Designing a minibinder against a Spiroplasma IIA protein

Our target is the cellobiose-specific IIA component of the phosphotransferase system from an unclassified Spiroplasma, or possibly one domain of it. The site is a largely helical surface mixing nonpolar, polar and charged side chains.

Target sequence: MDWEAISFGIITSTASAKSNAFKAIEAAKSKDFNLSNSLIETAKSELSSARKFHMDVVAKEANKEKVEYSVLYIHAEDSLTSAEVIIQLSVQIIDIWKDKK

We start from this 94-residue, three-helix binder: DNHSLSFTEIIREIRRLILEIFADGGNSIQSLDDALEILRKVRKELKEEFEDYLEEEEDDDDDEELDDVEDFFESLDDDFSALEELLESWKDNQ

The two are predicted to dock like this:
């Protein structure tokens, strides 16, 4: 298993997901809710891609294969965590503004 | 004892805690003030959990792995700080 490729796959996918979530909030601030929804859907897809890389590690752990954790992989796990929170919070924020009365 | 992978398990526990805090508060978000309050709670709990981790691991400042974990905590908190600033800017323009 190529740890650097897995970790960079997670990091790149989550970085793009977070960027698109911030852009979605900015689009909602400008009342472009169609663009905002499209950016959120893209961010969710990118998060799903990061989860697939992460599941390869989980599968190896479940099979008790030798897994060497690195600082880079810890960084990848942190990036996944922040992306999940940022995307889910962004969805709630955008929904609030759509229903603002 | 299955603690040979402690760094990964610690990150996963912090991740679970953060997501639980958000799930407890996220379903009741009705305003930007609510969103800011939950975000600030997540940042506070993340900092407290990382400080508890540092105390349990008691460390000299020469441990490169612990320094790298600390840098990753700060990067994670920077992401939340950036979102908080964006929401505060949005609130001020209302």
């Amino acid at each position: 298993m190529d740890w650097e490729a897995i970790s960079f796959g997670i990091i790149t996918s989550t970085a793009s997901a977070k960027s698109n979530a911030f852009k979605a909030i900015e689009a909602a601030k400008s009342k472009d809710f169609n663009l905002s929804n499209s950016l959120i859907e893209t961010a969710k897809s990118e998060l799903s891609s990061a989860r697939k890389f992460h599941m390869d590690v989980v599968a190896k752990e479940a099979n008790k294969e030798k897994v060497e954790y690195s600082v880079l992989y810890i960084h990848a796990e942190d990036s996944l965590t922040s992306a999940e929170v940022i995307i889910q919070l962004s969805v709630q924020i955008i929904d609030i503004w759509k229903d603002k009365k | 004892d299955n603690h040979s992978l402690s760094f990964t398990e610690i990150i996963r526990e912090i991740r679970r805690l953060i997501l639980e805090i958000f799930a407890d508060g996220g379903n009741s978000i009705q305003s930007l003030d609510d969103a800011l309050e939950i975000l600030r709670k997540v940042r506070k709990e993340l900092k407290e959990e990382f400080e508890d981790y540092l105390e349990e691991e008691e460390d000299d400042d020469d441990d490169e792995e612990l320094d790298d974990v600390e840098d990753f905590f700060e990067s994670l908190d920077d992401d939340f700080s950036a979102l908080e600033e964006l929401l505060e800017s949005w609130k001020d323009n209302q």

Every structure and outcome here comes from computation, and no affinity is measured. Each trial makes its replacements in the best design so far, which we call the parent.

Trial 1. For the L86W variant, we'd expect binding to be far weaker than the parent's. Leu86, in the binder's third helix, rests against target Phe22 and Ile25. With tryptophan there, the complex cannot be modelled reliably, perhaps because the large ring has no room. We keep leucine.

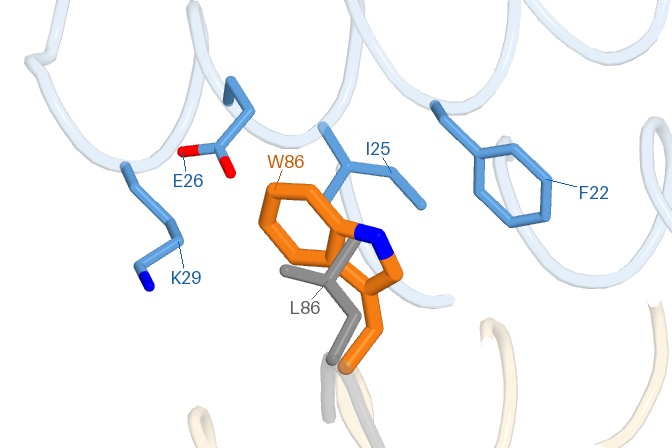
L86W near target Phe22, Ile25, Glu26 and Lys29, with the old side chain gray, the new one orange and target residues blue. Throughout, dashed lines are the polar contacts of just the one model drawn; some don't hold up in repeat predictions, and the text doesn't count them.

Trial 2. Computed against the parent, G26L is positive for binding. Gly26, in the binder's first helix, only grazes target Gln92, whereas leucine lies against both Gln88 and Gln92. Glutamine has a nonpolar stem beneath its polar tip, and covering those stems may explain the gain. This becomes the parent.

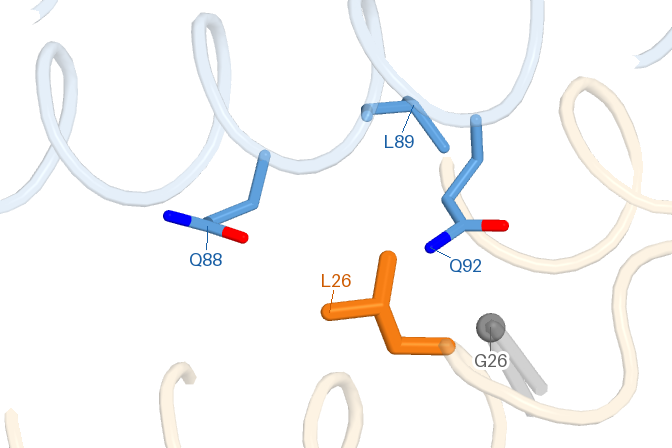
G26L beside target Gln88, Leu89 and Gln92.

Trial 3. What K44R does, in the prediction, is leave binding about as it was. This position in the binder's second helix stays positively charged, and neither side chain holds a contact with the target. Elsewhere, binder Leu32 and Leu76 lose their packing on target Ile93 and Ser82, at no evident cost. Lysine stays.

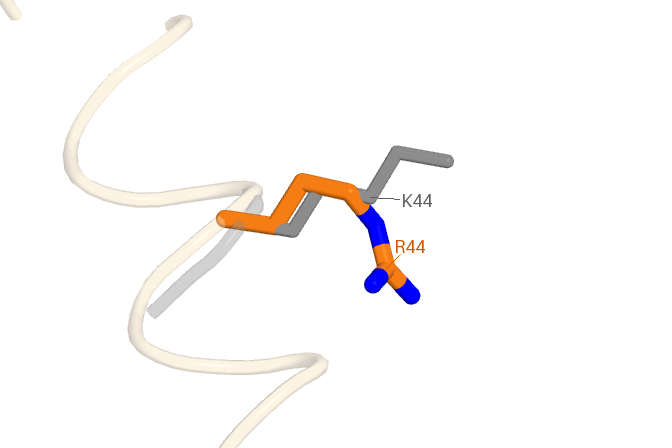
K44R, with no target residue near enough to draw.

Trial 4. Carrying L26G+S75G, the binder is predicted to bind less well than the parent. We give up the leucine against target Gln88 and Gln92, along with a hydrogen bond from binder Ser75, in the third helix, to target Asp78. No dependable binding geometry emerges. Glycine also tends to destabilize helices, so either replacement could contribute, and we keep neither.

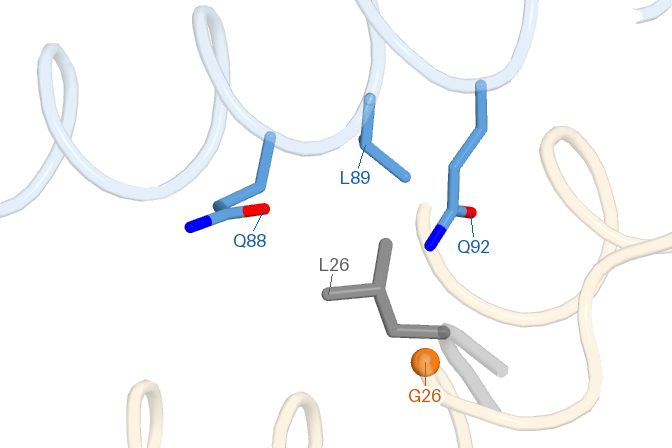
L26G beside target Gln88, Leu89 and Gln92.

Trial 5. With R15N+L32F+I38L, the modelled complex seems more tightly bound. In the binder's first helix, Asn15 lies against target Thr81 as arginine did, but its hydrogen bond goes to Asp78 instead of Thr81. In the second helix, Phe32 extends leucine's contact with target Ile93 to Ile96 and Trp97, a nonpolar patch suited to a broad ring. Position 38 has no lasting contact either way. Binder Thr8, Arg12 and Leu19 also gain packing on target Ile74, Glu77 and Thr81, respectively. We cannot divide the credit, and the whole set goes forward.

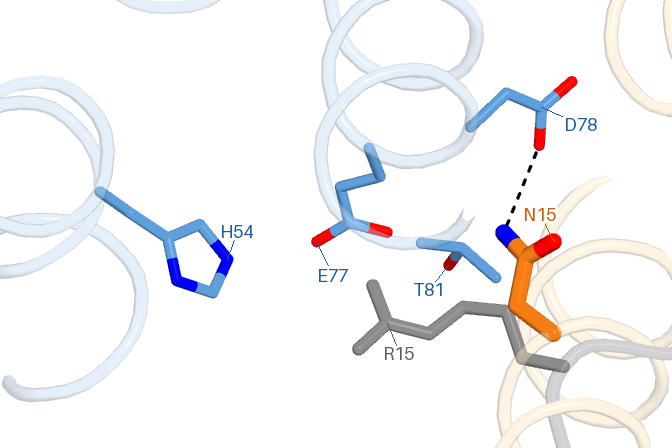
R15N among target His54, Glu77, Asp78 and Thr81.

Trial 6. As for D71E, its predicted binding roughly matches the parent's. Aspartate and glutamate at this position in the binder's third helix both just brush target His75. The longer acid finds no new partner, so the parent stands.

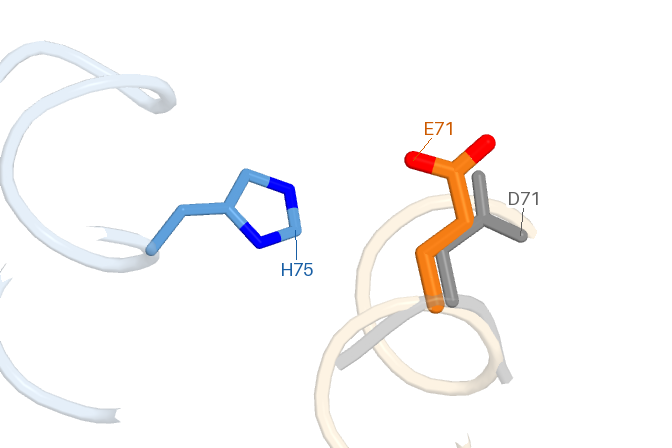
D71E near target His75.

Trial 7. For L26G+L87I, we'd expect weaker binding than the parent's. Binder Gly26 makes a backbone hydrogen bond to target Gln92, but leucine's packing on Gln88 and Gln92 is gone. In the third helix, Ile87 meets target Ile93 just as leucine did. Elsewhere, binder Asp68 gains target Val71, while binder Leu19 loses target Glu84. Given trial 2, the missing Leu26 is a likely cause, though L87I may contribute. We drop both.

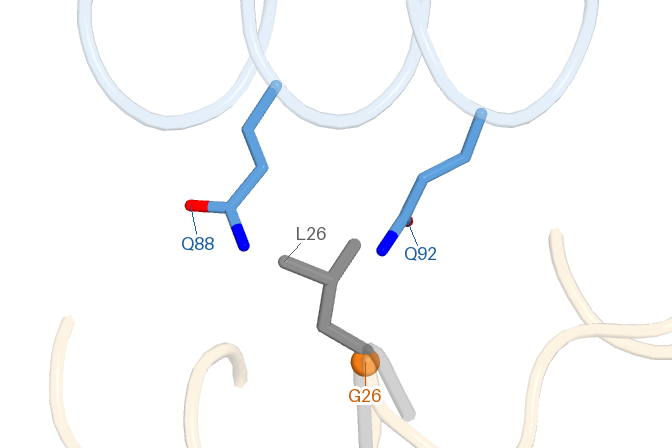
L26G beside target Gln88 and Gln92.

Trial 8. The computed outcome for F7Y+E65D+Q94S is essentially flat against the parent. In the binder's first helix, Tyr7 grazes target Val71, where this parent's phenylalanine has no persistent contact. Neither acid at position 65 engages the target. At the binder's tail, Ser94 lies against target Trp97 as glutamine did. Little changes, and none of these goes forward.

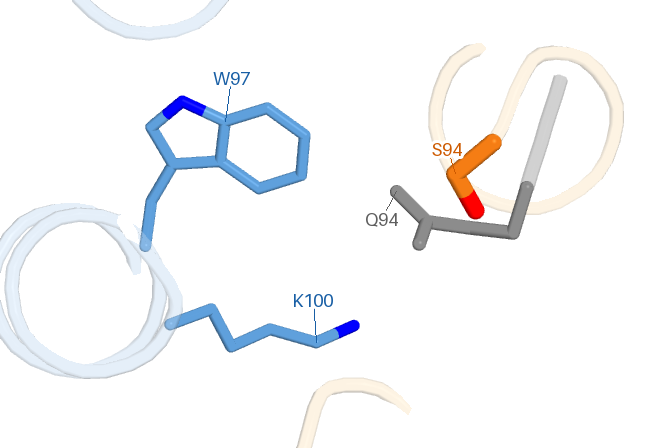
Q94S near target Trp97 and Lys100.

Trial 9. What D71L+L86V does, basically, is boost predicted binding. In the binder's third helix, Leu71 gives up aspartate's faint touch on target His75, while the smaller Val86 still meets target Phe22 and Ile25. Binder Gln94 gains a hydrogen bond to target Lys100, but binder Ile18 and Phe32 lose target Thr81 and Trp97, respectively. These contacts don't clearly explain the gain or tell us which replacement matters. The pair enters the parent.

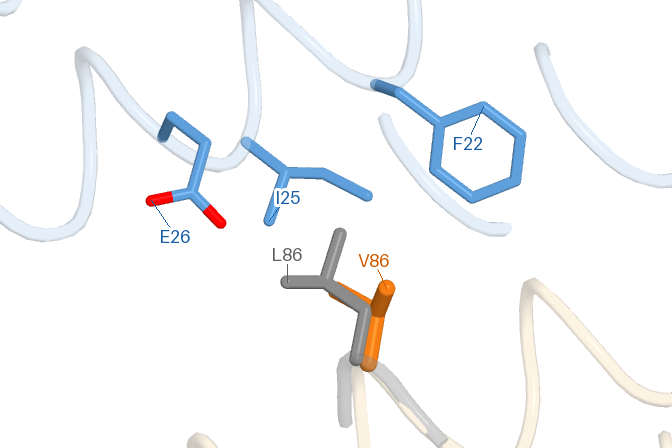
L86V beside target Phe22, Ile25 and Glu26.

Trial 10. Carrying I29V, the binder improves on the parent in predicted binding. Ile29, in the loop after the binder's first helix, only skims target Leu89, Gln92 and Ile96. Valine settles against Gln92 and hydrogen-bonds to it through the backbone. Losing one carbon may let the loop sit closer, and the gain comes even though binder Gln94 loses its bond to target Lys100. We carry valine forward.

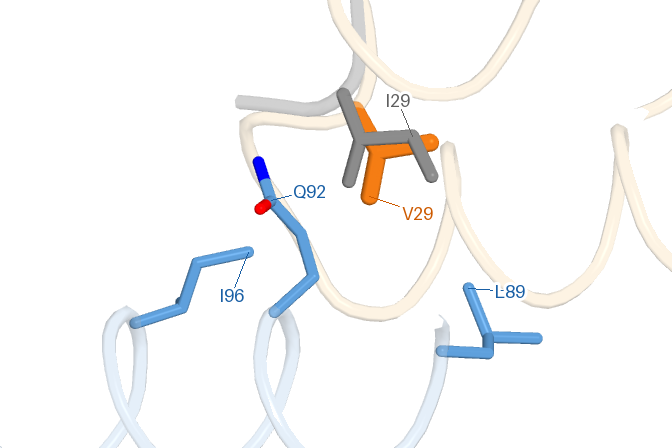
I29V near target Leu89, Gln92 and Ile96.

Trial 11. With T8S+Q30K, the modelled complex seems about as tightly bound as the parent's. Thr8, in the binder's first helix, touches target Tyr69 and Ile74, while serine, one methyl group smaller, keeps only Tyr69. At loop position 30, glutamine and lysine both scarcely reach target Ile96. The parent stays.

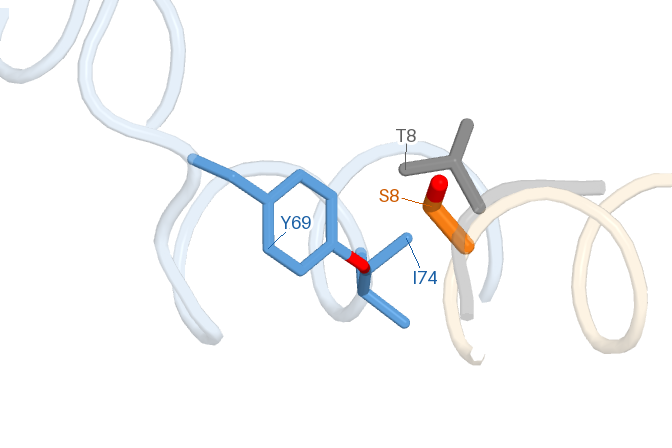
T8S beside target Tyr69 and Ile74.

Trial 12. The pair T8S+S31T roughly matches the parent in predicted binding. Binder Ser8 again holds target Tyr69 without Ile74. In the binder's loop, Ser31 grazes target Ile93 and Ile96, and threonine grazes only Ile96. Such marginal contacts appear to count for little, and we keep neither replacement.

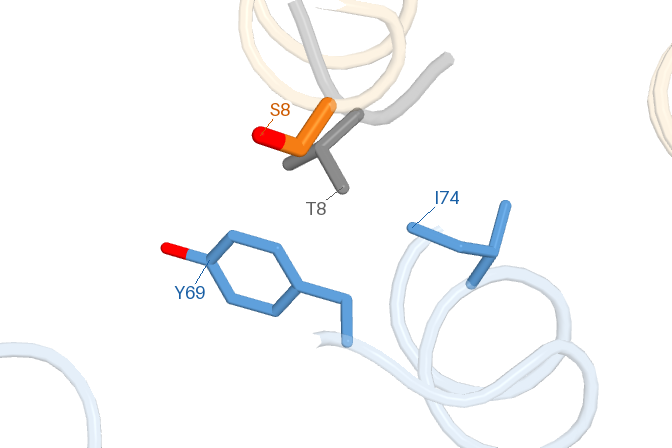
T8S with target Tyr69 and Ile74.

Trial 13. For F80I, we'd expect binding to be much weaker than the parent's. Phe80, in the binder's third helix, lies against target Ser82 and Val85, and the shorter isoleucine holds neither. The losses spread: binder Thr8, Ala35 and Val86 come off target Ile74, Ile93 and Ile25, respectively. That suggests the ring helps seat the whole binder. Phenylalanine stays.

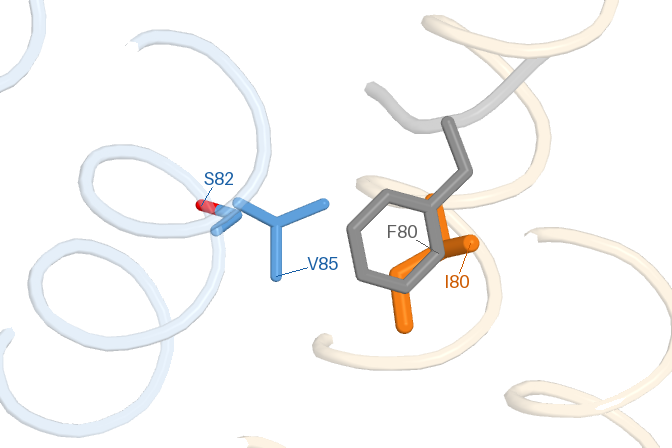
F80I near target Ser82 and Val85.

Trial 14. Computed against the parent, L83I is strongly negative for binding. Leu83, one helical turn along the binder, touches target Phe22, Ile86 and Leu89, while isoleucine keeps only Ile86. Binder Ala35 and Leu39 lose target Leu89 too. The two side chains are isomers, so shape is the likely issue: isoleucine branches next to the backbone and seems to fit this pocket poorly. We retain leucine.

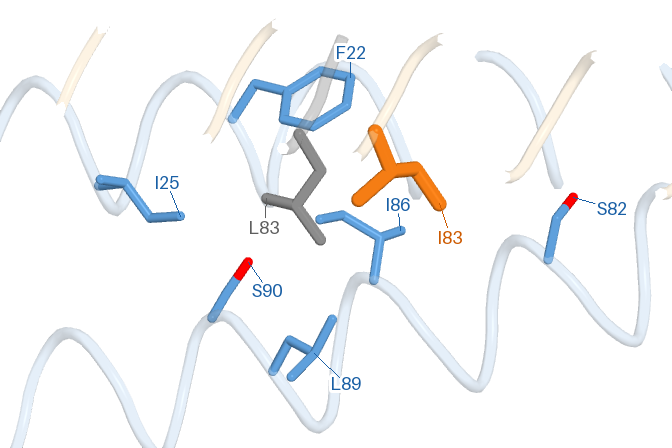
L83I among target Phe22, Ile25, Ser82, Ile86, Leu89 and Ser90.

Trial 15. What T8S does by itself is leave predicted binding about where it was. This time binder Ser8 touches both target Tyr69 and Ile74, as threonine does. With or without the Ile74 contact, the methyl group appears dispensable. The parent is unchanged.

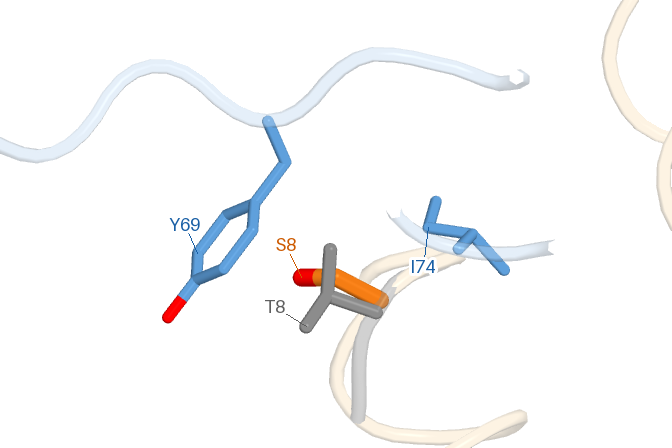
T8S next to target Tyr69 and Ile74.

Trial 16. Carrying F7Y, the binder is expected to bind about as well as the parent. Here binder Phe7 rests on target Ile74, whereas tyrosine only brushes Val71. The exchange costs little, suggesting that this ring is peripheral to the interface. We leave it as phenylalanine.

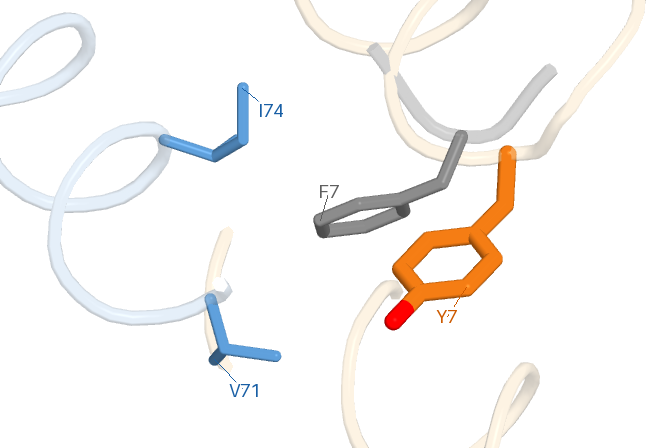
F7Y near target Val71 and Ile74.

Trial 17. With R12K+E58R, the modelled complex seems about as tightly bound as the parent's. Arg12, in the binder's first helix, forms salt bridges with target Glu61 and Glu77, hydrogen-bonds to Tyr69, and lies against Tyr69 and Glu77. Lysine keeps only the Glu61 bridge. Binder loop position 58 has no stable target contact with either charge. Arginine's richer network brings no clear advantage in this comparison, and the parent stands.

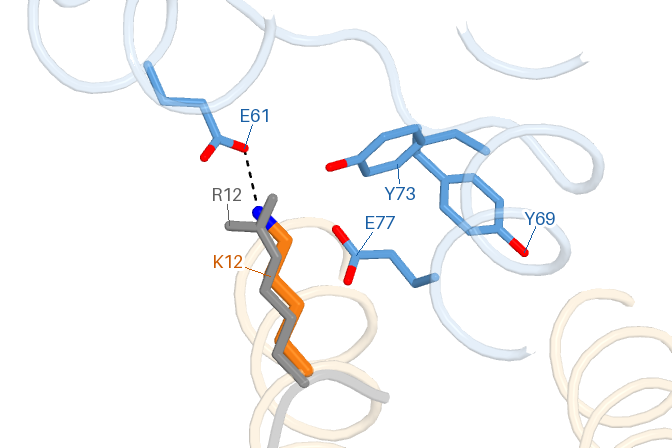
R12K among target Glu61, Tyr69, Tyr73 and Glu77.

The best design is therefore the one from trial 10, carrying R15N+G26L+I29V+L32F+I38L+D71L+L86V. Its interface is modelled with confidence, and its predicted binding is far better than that of the starting design.

Final sequence: DNHSLSFTEIIREINRLILEIFADGLNSVQSFDDALELLRKVRKELKEEFEDYLEEEEDDDDDEELDDVELFFESLDDDFSALEEVLESWKDNQ

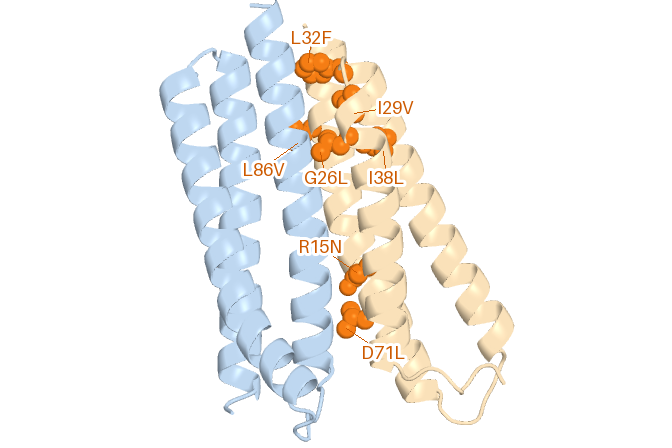
The final complex, with the target pale blue, the binder pale orange and side chains that differ from the start shown as orange spheres.

So what does this target want? The predictions favor a closely fitted nonpolar core, with binder Phe80 against target Ser82 and Val85, and binder Leu83 against target Phe22, Ile86 and Leu89. Binder position 86 suits a modest aliphatic side chain, valine or leucine. Around target Gln92, they favor leucine at binder position 26 and valine at 29.

The final model also places binder Phe32, Leu87 and Trp90 on the nonpolar patch around target Ile93, and pairs binder Asp79 with target Lys18, though no trial isolates their contributions. Toward the other end, binder Asn15 hydrogen-bonds to target Thr81, and binder position 12 offers a positive charge to target Glu61. The conservative replacements at binder positions 7, 8 and 44 make little predicted difference.

What the predictions disfavor is glycine at binder position 26 and, most sharply, tryptophan at 86 or isoleucine at 80 or 83. In this core, a nonpolar side chain also appears to need the right size and shape.